Scientist: The target is a bacterial response regulator, of which we have this sequence, numbered along the chain shown: MTNDGESSSRIKLLLVDDEEAYVRILAKRLTRRNFEVTTAFSGVAGIQAARKEDFDVAVLDLKMEDVDGIEVLKVFKRMAPDMEVIMLTGHGSEQAAREGIQFGAFDYLTKPCELEDLIMKINEASGKHRQSSE
The binder is a nanobody, also numbered straight along its chain, and it starts as: QVQLVETGGGLVQAGGSLRLSCAASGNIDSINVMGWFRQAPGKQRELVAAIFSIGIALYADSVKGRFTISRDNTKGSVYLQMNSLKPEDTAVYYCAAIEEDSPSLTFGYWGRGTQVTVSS

Here is the predicted structure of the unmutated complex.
Amino acid sequence: MTNDGESSSRIKLLLVDDEEAYVRILAKRLTRRNFEVTTAFSGVAGIQAARKEDFDVAVLDLKMEDVDGIEVLKVFKRMAPDMEVIMLTGHGSEQAAREGIQFGAFDYLTKPCELEDLIMKINEASGKHRQSSE
Amino acid sequence: QVQLVETGGGLVQAGGSLRLSCAASGNIDSINVMGWFRQAPGKQRELVAAIFSIGIALYADSVKGRFTISRDNTKGSVYLQMNSLKPEDTAVYYCAAIEEDSPSLTFGYWGRGTQVTVSS
């Protein structure tokens, strides 16, 4: 039925990155900033998470051991086209990040990135996502 | 509860082909993802290919264009067609699965593995 009108407008994030220690720390920092965070530590796990639940924004590492992050991005855009994707890319991978933009990613950031830069991108992506859903 | 049994491994010369099969039994309607992993001596187990119940397939970069994963949801079977085999493909190949409602989002069912040996 109707919810109780509480702040259900928290941005729902999916973090996909196989560097588990990094992801856990980042998830805690983002949770303290009032984001609702789900973590996935592989490309397959990321797709499974997005299949089970709707997210506003995914933050996707391009370089993972199981599958290429660009392939994960393509799957996200097919199965959840309204979910915006921000890519995290390693040093010197600017060309791969530009290809991700061609495949529909919202934007990218180079690792390591400052938390405030990532939050700014997430908020921008979330604003686009919510307008597109109308 | 799901059991996975692999077949189809063997010895093949470089450039050859093999087809691996994995039969699932038990509560197969609950399986969302099926896949193949491989482990060469002295190396960590790595994903080769995965396929979701909705037909989406993912491949490791090292096998793209040479391997094809397919799935029969009604039988609970998954297959790996391996073409243009290289000595580097030599490994024990494991079938694995993720349940639809798995909270861990990780492969929780594993077969015993089947040996693939590619000779030069």
């Amino acid at each position: 039925m109707t919810n109780d009108g509480e702040s259900s407008s928290r941005i729902k994030l999916l973090l996909v990155d196989d560097e588990e220690a990094y992801v856990r720390i980042l998830a805690k920092r983002l949770t303290r900033r009032n984001f609702e965070v789900t973590t996935a530590f592989s490309g397959v796990a990321g797709i499974q998470a997005a299949r089970k639940e709707d997210f506003d924004v995914a933050v996707l590492d391009l370089k993972m051991e199981d599958v290429d992050g660009i392939e994960v991005l393509k799957v996200f855009k097919r199965m959840a086209p309204d979910m915006e994707v921000i890519m995290l890319t390693g040093h010197g991978s600017e060309q791969a990040a530009r290809e991700g933009i061609q495949f529909g990613a919202f934007d990218y950031l180079t690792k390591p990135c400052e938390l405030e830069d990532l939050i700014m991108k997430i908020n921008e992506a979330s604003g686009k996502h919510r307008q597109s859903s109308e | 509860q799901v059991q996975l049994v692999e077949t189809g491994g063997g010895l093949v010369q470089a450039g050859g082909s093999l087809r691996l099969s994995c039969a699932a039994s038990g509560n197969i309607d609950s399986i969302n993802v099926m896949g193949w992993f491989r482990q060469a001596p002295g190396k960590q187990r790595e994903l080769v290919a995965a396929i979701f119940s909705i037909g989406i397939a993912l491949y490791a970069d090292s096998v793209k264009g040479r391997f094809t994963i397919s799935r029969d949801n009604t039988k609970g079977s998954v297959y790996l067609q391996m073409n243009s085999l290289k000595p580097e493909d030599t490994a024990v190949y494991y079938c694995a699965a993720i349940e639809e409602d798995s909270p861990s989002l990780t492969f929780g069912y594993w077969g015993r593995g089947t040996q693939v040996t590619v000779s030069s």
Every structure and every binding change we discuss is computed by a prediction model; none has been measured in a lab.

Scientist: The first step makes two substitutions, N32->D in CDR1 and E100->Y in CDR3. Is the N32->D, E100->Y variant a stronger or weaker binder than the starting design?

Colleague: Stronger, by prediction, so both substitutions are carried forward. N32 hydrogen-bonds to the target's Q48 and R51, while E100 forms a salt bridge with R51. Afterwards D32 holds the salt bridge and Y100 hydrogen-bonds to R51. F52 also gains contact with R51, I98 with Q48, and the backbone of E99 bonds to Q48. Perhaps position 32 is a better place for the negative charge, but the pair can't be separated.

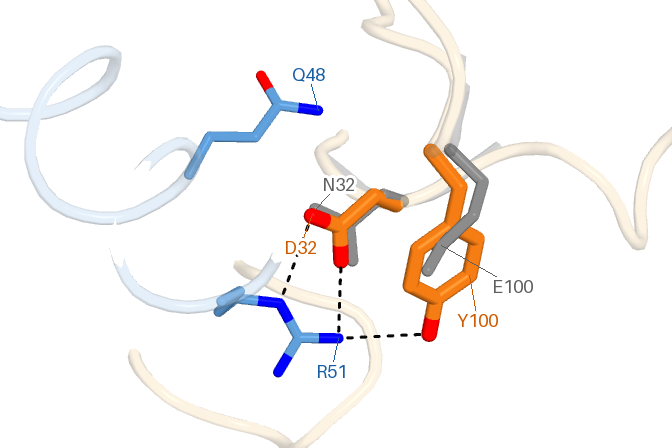
Close-up of N32->D and E100->Y with target residues Q48 and R51; the old side chain is gray, the new one orange and the target's residues blue. Each close-up shows one of several predicted models, with close polar atoms joined by dashes; the discussion ignores those that don't recur across predictions.

Scientist: Next, D32->L in CDR1. Does it improve, impair or maintain binding?

Colleague: It likely impairs it, by a large margin, so D32 stays. D32 has a salt bridge with the target's R51; with L32 the model finds no placement it trusts. Leucine has no charge to offer an arginine, which probably matters here.

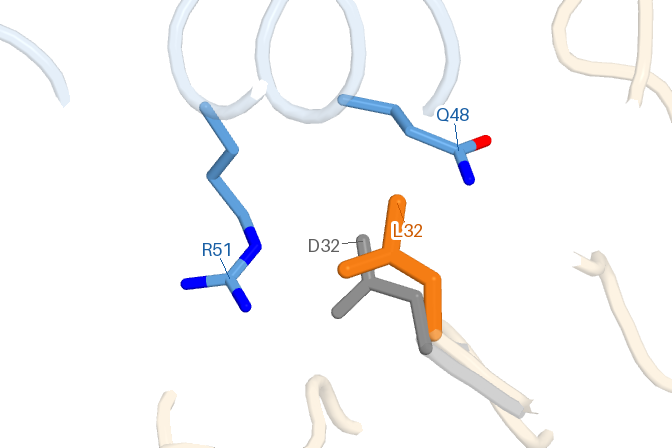
Close-up of D32->L, laid onto the earlier design's pose, with target residues Q48 and R51.

Scientist: What's the predicted outcome of I56->W, in CDR2?

Colleague: A large reduction, so I56 stays. I56 rests against the target's V75, and the tryptophan version has no reliable pose. Both side chains are greasy, so the likelier problem is size: tryptophan is much bulkier.

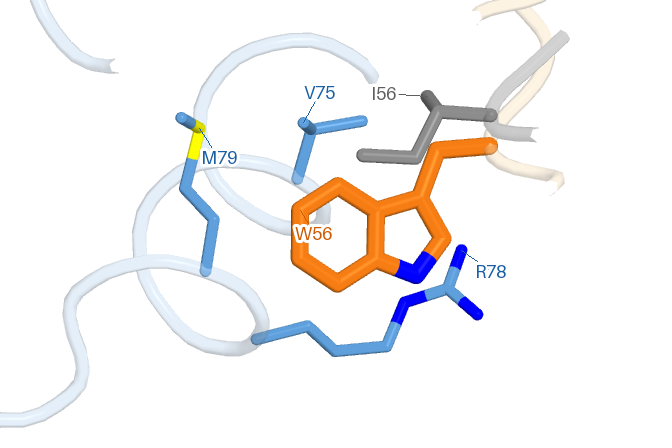
Close-up of I56->W with target residues V75, R78 and M79.

Scientist: Should the pair D32->W and L58->E, in CDR1 and CDR2, be avoided?

Colleague: Yes, predicted binding drops a long way, and neither is kept. D32 pairs with the target's R51, and L58 sits on its I47 and V67. Neither new residue is placed with confidence. W32 gives up the charge, and E58 puts one beside greasy residues; either could hurt, and this step can't say which does.

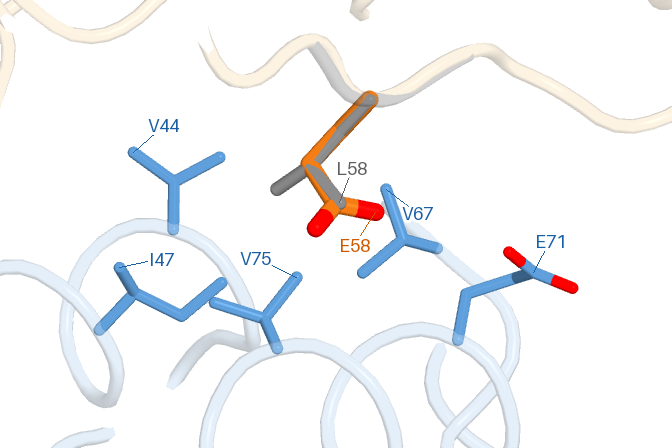
Close-up of L58->E, laid onto the earlier design's pose, with target residues V44, I47, V67, E71 and V75.

Scientist: Excuse the basic question, but what do D32->Y in CDR1 and F107->H in CDR3 do together to affinity for the target?

Colleague: They are expected to reduce it sharply, so the best design so far is unchanged. D32 loses its salt bridge with R51, F107 loses its contact with the target's V44, and neither replacement has a dependable position. Tyrosine is polar but uncharged, and histidine is less greasy than phenylalanine. The blame can't be divided.

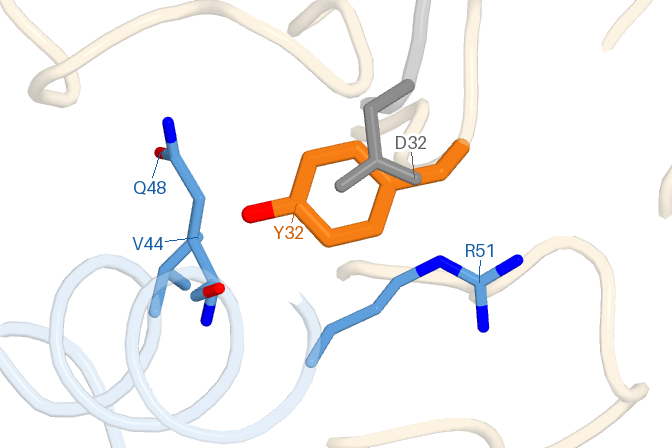
Close-up of D32->Y with target residues V44, Q48 and R51.

Scientist: Now D32->N, which restores the original residue in CDR1, along with L58->I in CDR2. Stronger or weaker than the best design so far?

Colleague: Weaker, by prediction, though not drastically; both are dropped. N32 hydrogen-bonds to Q48 and R51 again, but without the charge. I58 still touches the target's V67 but loses I47, and F52 lets go of R51. Losing the charged pairing is a plausible cause, with the change at 58 a possible contributor.

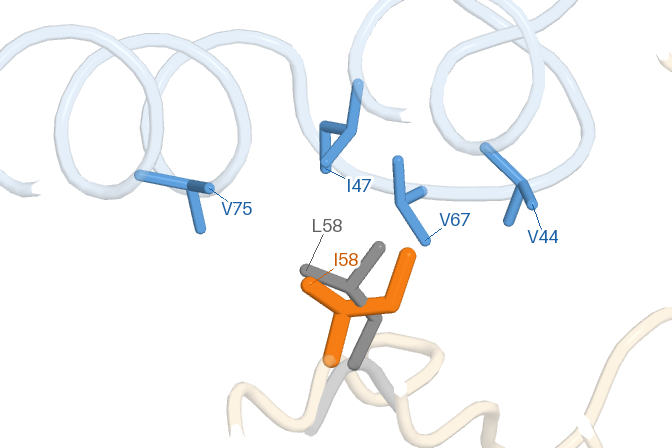
Close-up of L58->I with target residues V44, I47, V67 and V75.

Scientist: D32->E keeps the negative charge in CDR1. Would you estimate that it improves, impairs or maintains binding?

Colleague: It likely impairs it, and badly, so D32 stays. E32 actually forms salt bridges with both R51 and K52 of the target. Elsewhere, though, the E99 backbone loses its bond to Q48, Y100 its bond to R51, and L105 its contact with A49. Glutamate is one carbon longer, which may be enough to disturb the neighboring CDR3 contacts. Charge alone doesn't satisfy this position.

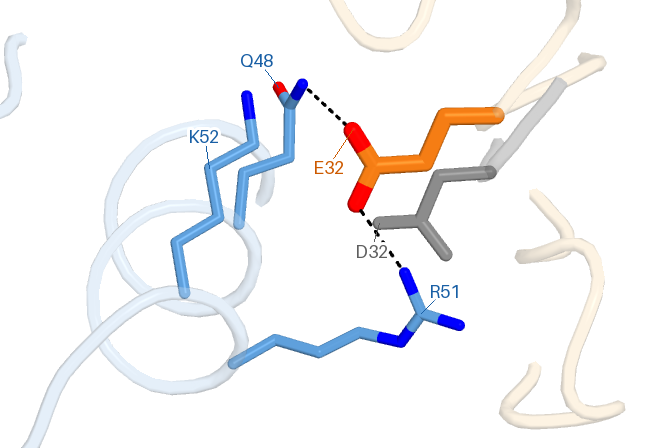
Close-up of D32->E with target residues Q48, R51 and K52.

Scientist: What's the predicted outcome of L105->V, in CDR3?

Colleague: A large reduction, so L105 remains. L105 packs against the target's A45, Q48 and A49, while V105 has no trustworthy pose. Valine is also greasy but shorter, so it may fill the space less well.

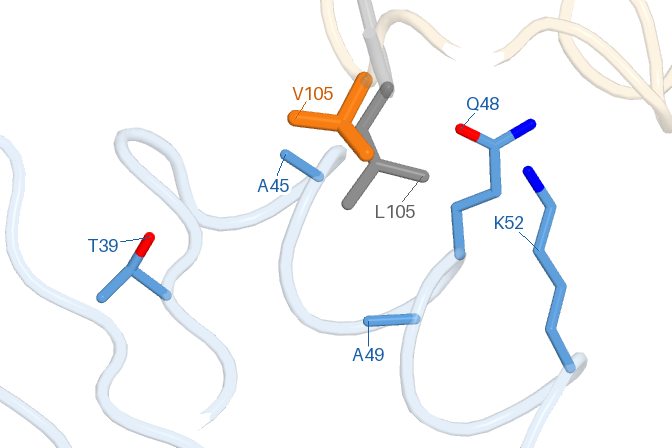
Close-up of L105->V with target residues T39, A45, Q48, A49 and K52.

Scientist: Should D32->S in CDR1 and F52->Y in CDR2 be avoided as a pair?

Colleague: Yes, predicted binding falls steeply, and both are rejected. D32 has its salt bridge with R51, and F52 lies against the target's I47, Q48 and R51. Neither new side chain is confidently placed. Serine lacks the charge, and tyrosine adds a polar hydroxyl to a partly greasy contact, but their shares of the loss are unknown.

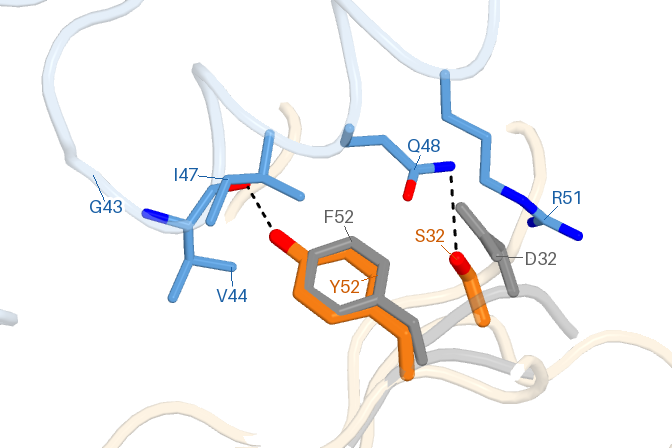
Close-up of F52->Y and D32->S with target residues G43, V44, I47, Q48 and R51.

Scientist: Back to CDR3 with L105->Y. What does that do to affinity for the target?

Colleague: It is predicted to reduce it, less severely than valine did, and L105 stays. Y105 keeps A45 and Q48 but loses A49. Contacts also vanish elsewhere: F52 and S53 with R51, and I98 with Q48. The larger ring may push neighboring parts of the binder out of place.

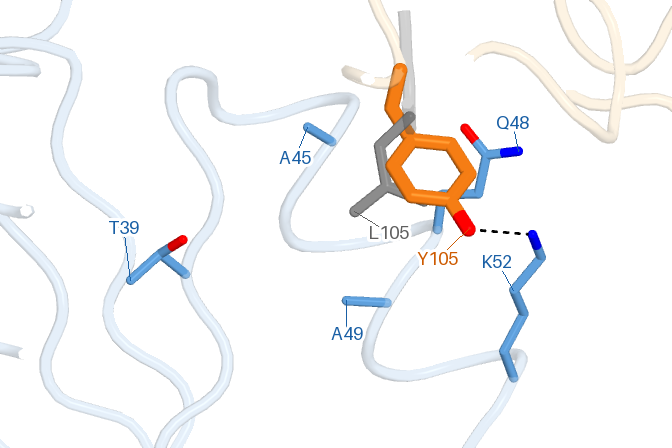
Close-up of L105->Y with target residues T39, A45, Q48, A49 and K52.

Scientist: The next step combines L58->V in CDR2 with L105->N in CDR3. Stronger or weaker than the best design so far?

Colleague: Stronger, by prediction, and both are carried forward. V58 keeps V67 but gives up I47. N105 still touches A45 and Q48, and adds a hydrogen bond to the target's K52. Y100 loses its bond to R51. A polar side chain near a lysine is a reasonable explanation, though the two substitutions were only tried together.

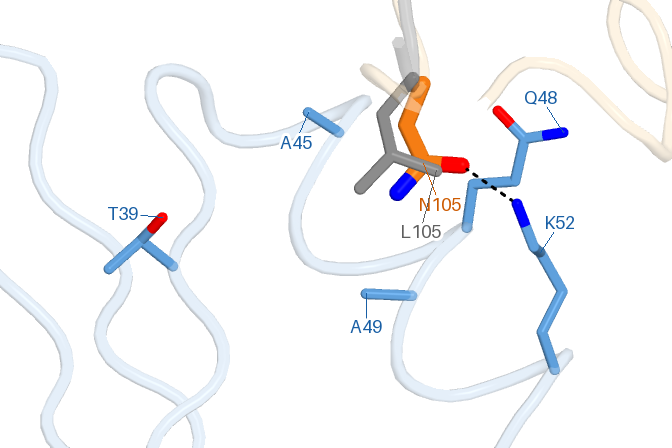
Close-up of L105->N with target residues T39, A45, Q48, A49 and K52.

Scientist: Two serines in CDR3 change next, S102->T and S104->A. Do they improve, impair or maintain binding?

Colleague: They likely impair it, so both serines stay. The backbone of residue 102 keeps its hydrogen bond to K52. S104 makes only slight contact with A45, and A104 makes none that lasts. I56 also loses its contact with the target's M79. These small shifts don't clearly explain the result.

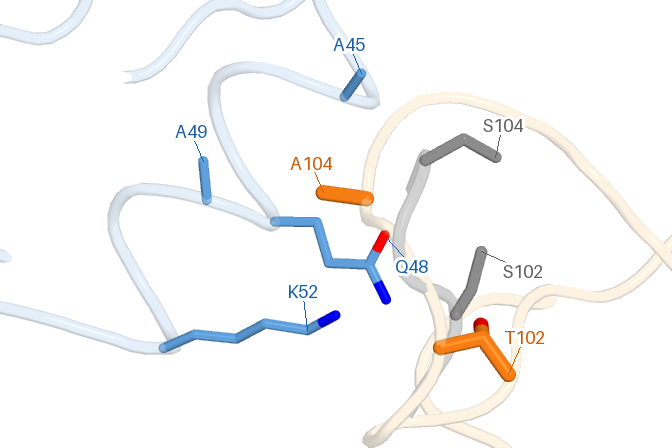
Close-up of S102->T and S104->A with target residues A45, Q48, A49 and K52.

Scientist: What's the predicted outcome of Y100->S with N105->V, both in CDR3?

Colleague: A large reduction, so neither is kept. Y100 bonds to K52 through its backbone, and N105 bonds to K52 while resting on A45 and Q48. Neither replacement has a confident pose. Serine gives up the aromatic bulk and valine can't hydrogen-bond through its side chain, so either may contribute.

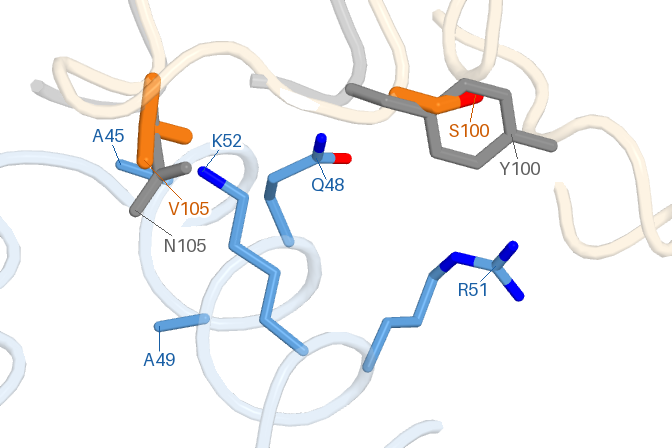
Close-up of N105->V and Y100->S with target residues A45, Q48, A49, R51 and K52.

Scientist: Should D101->N and S104->T, again in CDR3, be avoided?

Colleague: No, together they boost predicted binding, and both are carried forward. The contacts hardly move: D101 has no steady partner, N101 comes only lightly against K52, and T104 touches A45 as faintly as S104 did. That doesn't account for the gain, and the pair can't be split.

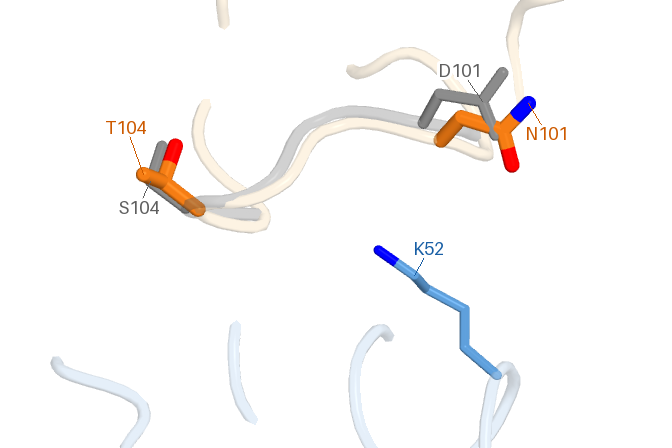
Close-up of D101->N and S104->T with target residue K52.

Scientist: What do F52->V and S53->R, both in CDR2, do to affinity for the target?

Colleague: They are expected to reduce it, so both are dropped. F52 packs against V44, I47, Q48 and R51; the smaller V52 reaches only R51. S53 hydrogen-bonds to R51, whereas R53 just grazes it, perhaps because the two positive charges repel. I56 gains R78, V58 regains I47, and the Y100 backbone bonds to Q48, yet these don't make up the difference.

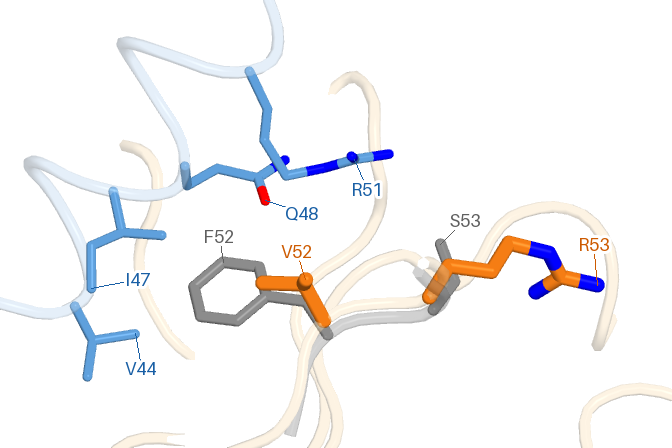
Close-up of F52->V and S53->R with target residues V44, I47, Q48 and R51.

Scientist: Then I98->M in CDR3, on its own. Stronger or weaker than the best design so far?

Colleague: Stronger, by prediction, so M98 is carried forward. Both residues pack on the target's Q48, and the E99 backbone even loses its bond to Q48. The contacts don't show why it helps; methionine's longer, more flexible chain may simply settle better there.

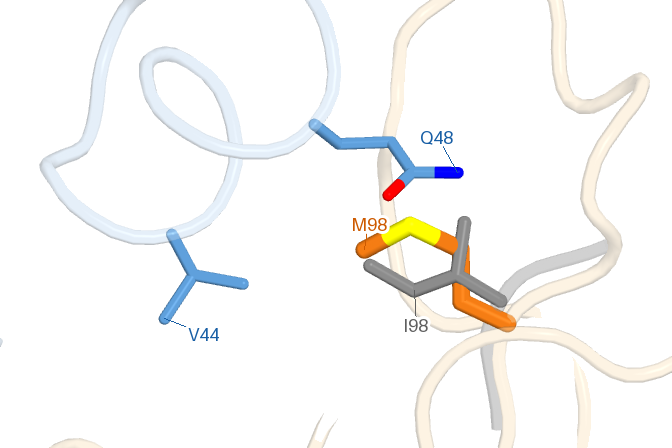
Close-up of I98->M with target residues V44 and Q48.

Scientist: And D32->R in CDR1 with I56->W in CDR2: improve, impair or maintain?

Colleague: They likely impair binding severely, and both are rejected. D32 bonds to Q48 and pairs with R51, while I56 packs on V75 and M79. Neither new residue is reliably placed. R32 would set positive against positive, and W56 already fared very badly alone, so the pair offers little surprise.

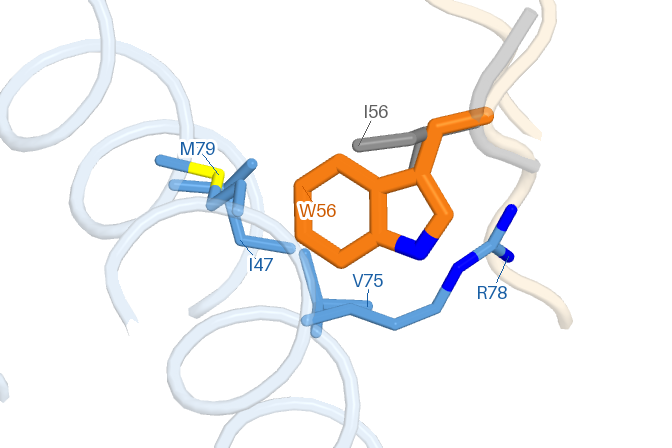
Close-up of I56->W, laid onto the earlier design's pose, with target residues I47, V75, R78 and M79.

Scientist: Where does that leave the best design overall?

Colleague: It is the one with M98. Against the start it carries N32->D, L58->V, I98->M, E100->Y, D101->N, S104->T and L105->N. It is predicted to bind far better than the start, with a confidently modelled interface. Its sequence is: QVQLVETGGGLVQAGGSLRLSCAASGNIDSIDVMGWFRQAPGKQRELVAAIFSIGIAVYADSVKGRFTISRDNTKGSVYLQMNSLKPEDTAVYYCAAMEYNSPTNTFGYWGRGTQVTVSS

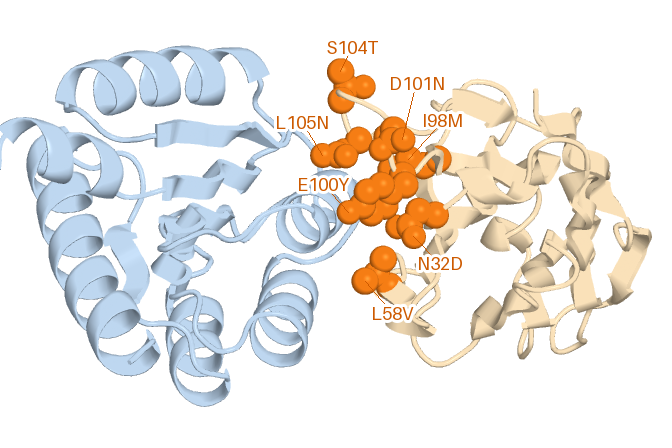
The whole final complex, target pale blue and binder pale orange, with the side chains that differ from the start as orange spheres.

Scientist: So what does this target want from a binder?

Colleague: The predictions favor a negative charge of the right length facing R51. At 32, aspartate is the best residue tried: glutamate fares far worse alone, as does leucine, and every other replacement came in a losing pair.

Next to it, the helix holding V44, I47 and Q48 seems to suit a broad aromatic at 52; both replacements lost, though always with a partner. F107 on V44 looks worth keeping, on thinner evidence.

Around V67, V75 and M79, the predictions favor modest greasy side chains. Keep isoleucine at 56 and avoid tryptophan. Valine at 58 sits in a winning pair, while isoleucine and glutamate there sit in losing ones.

In CDR3, asparagine at 105 can reach K52 while still touching A45 and Q48; leucine is workable, but valine and tyrosine are poorer. Tyrosine at 100 and methionine at 98 are also favored, the latter on its own evidence. The gain with N101 and T104 remains unexplained.

Finally, K64 pairs with the target's E71 and is worth preserving, while D61 sits near the target's D68, like charge by like charge. Neither was varied, so those two are only suggestions from the modelled contacts.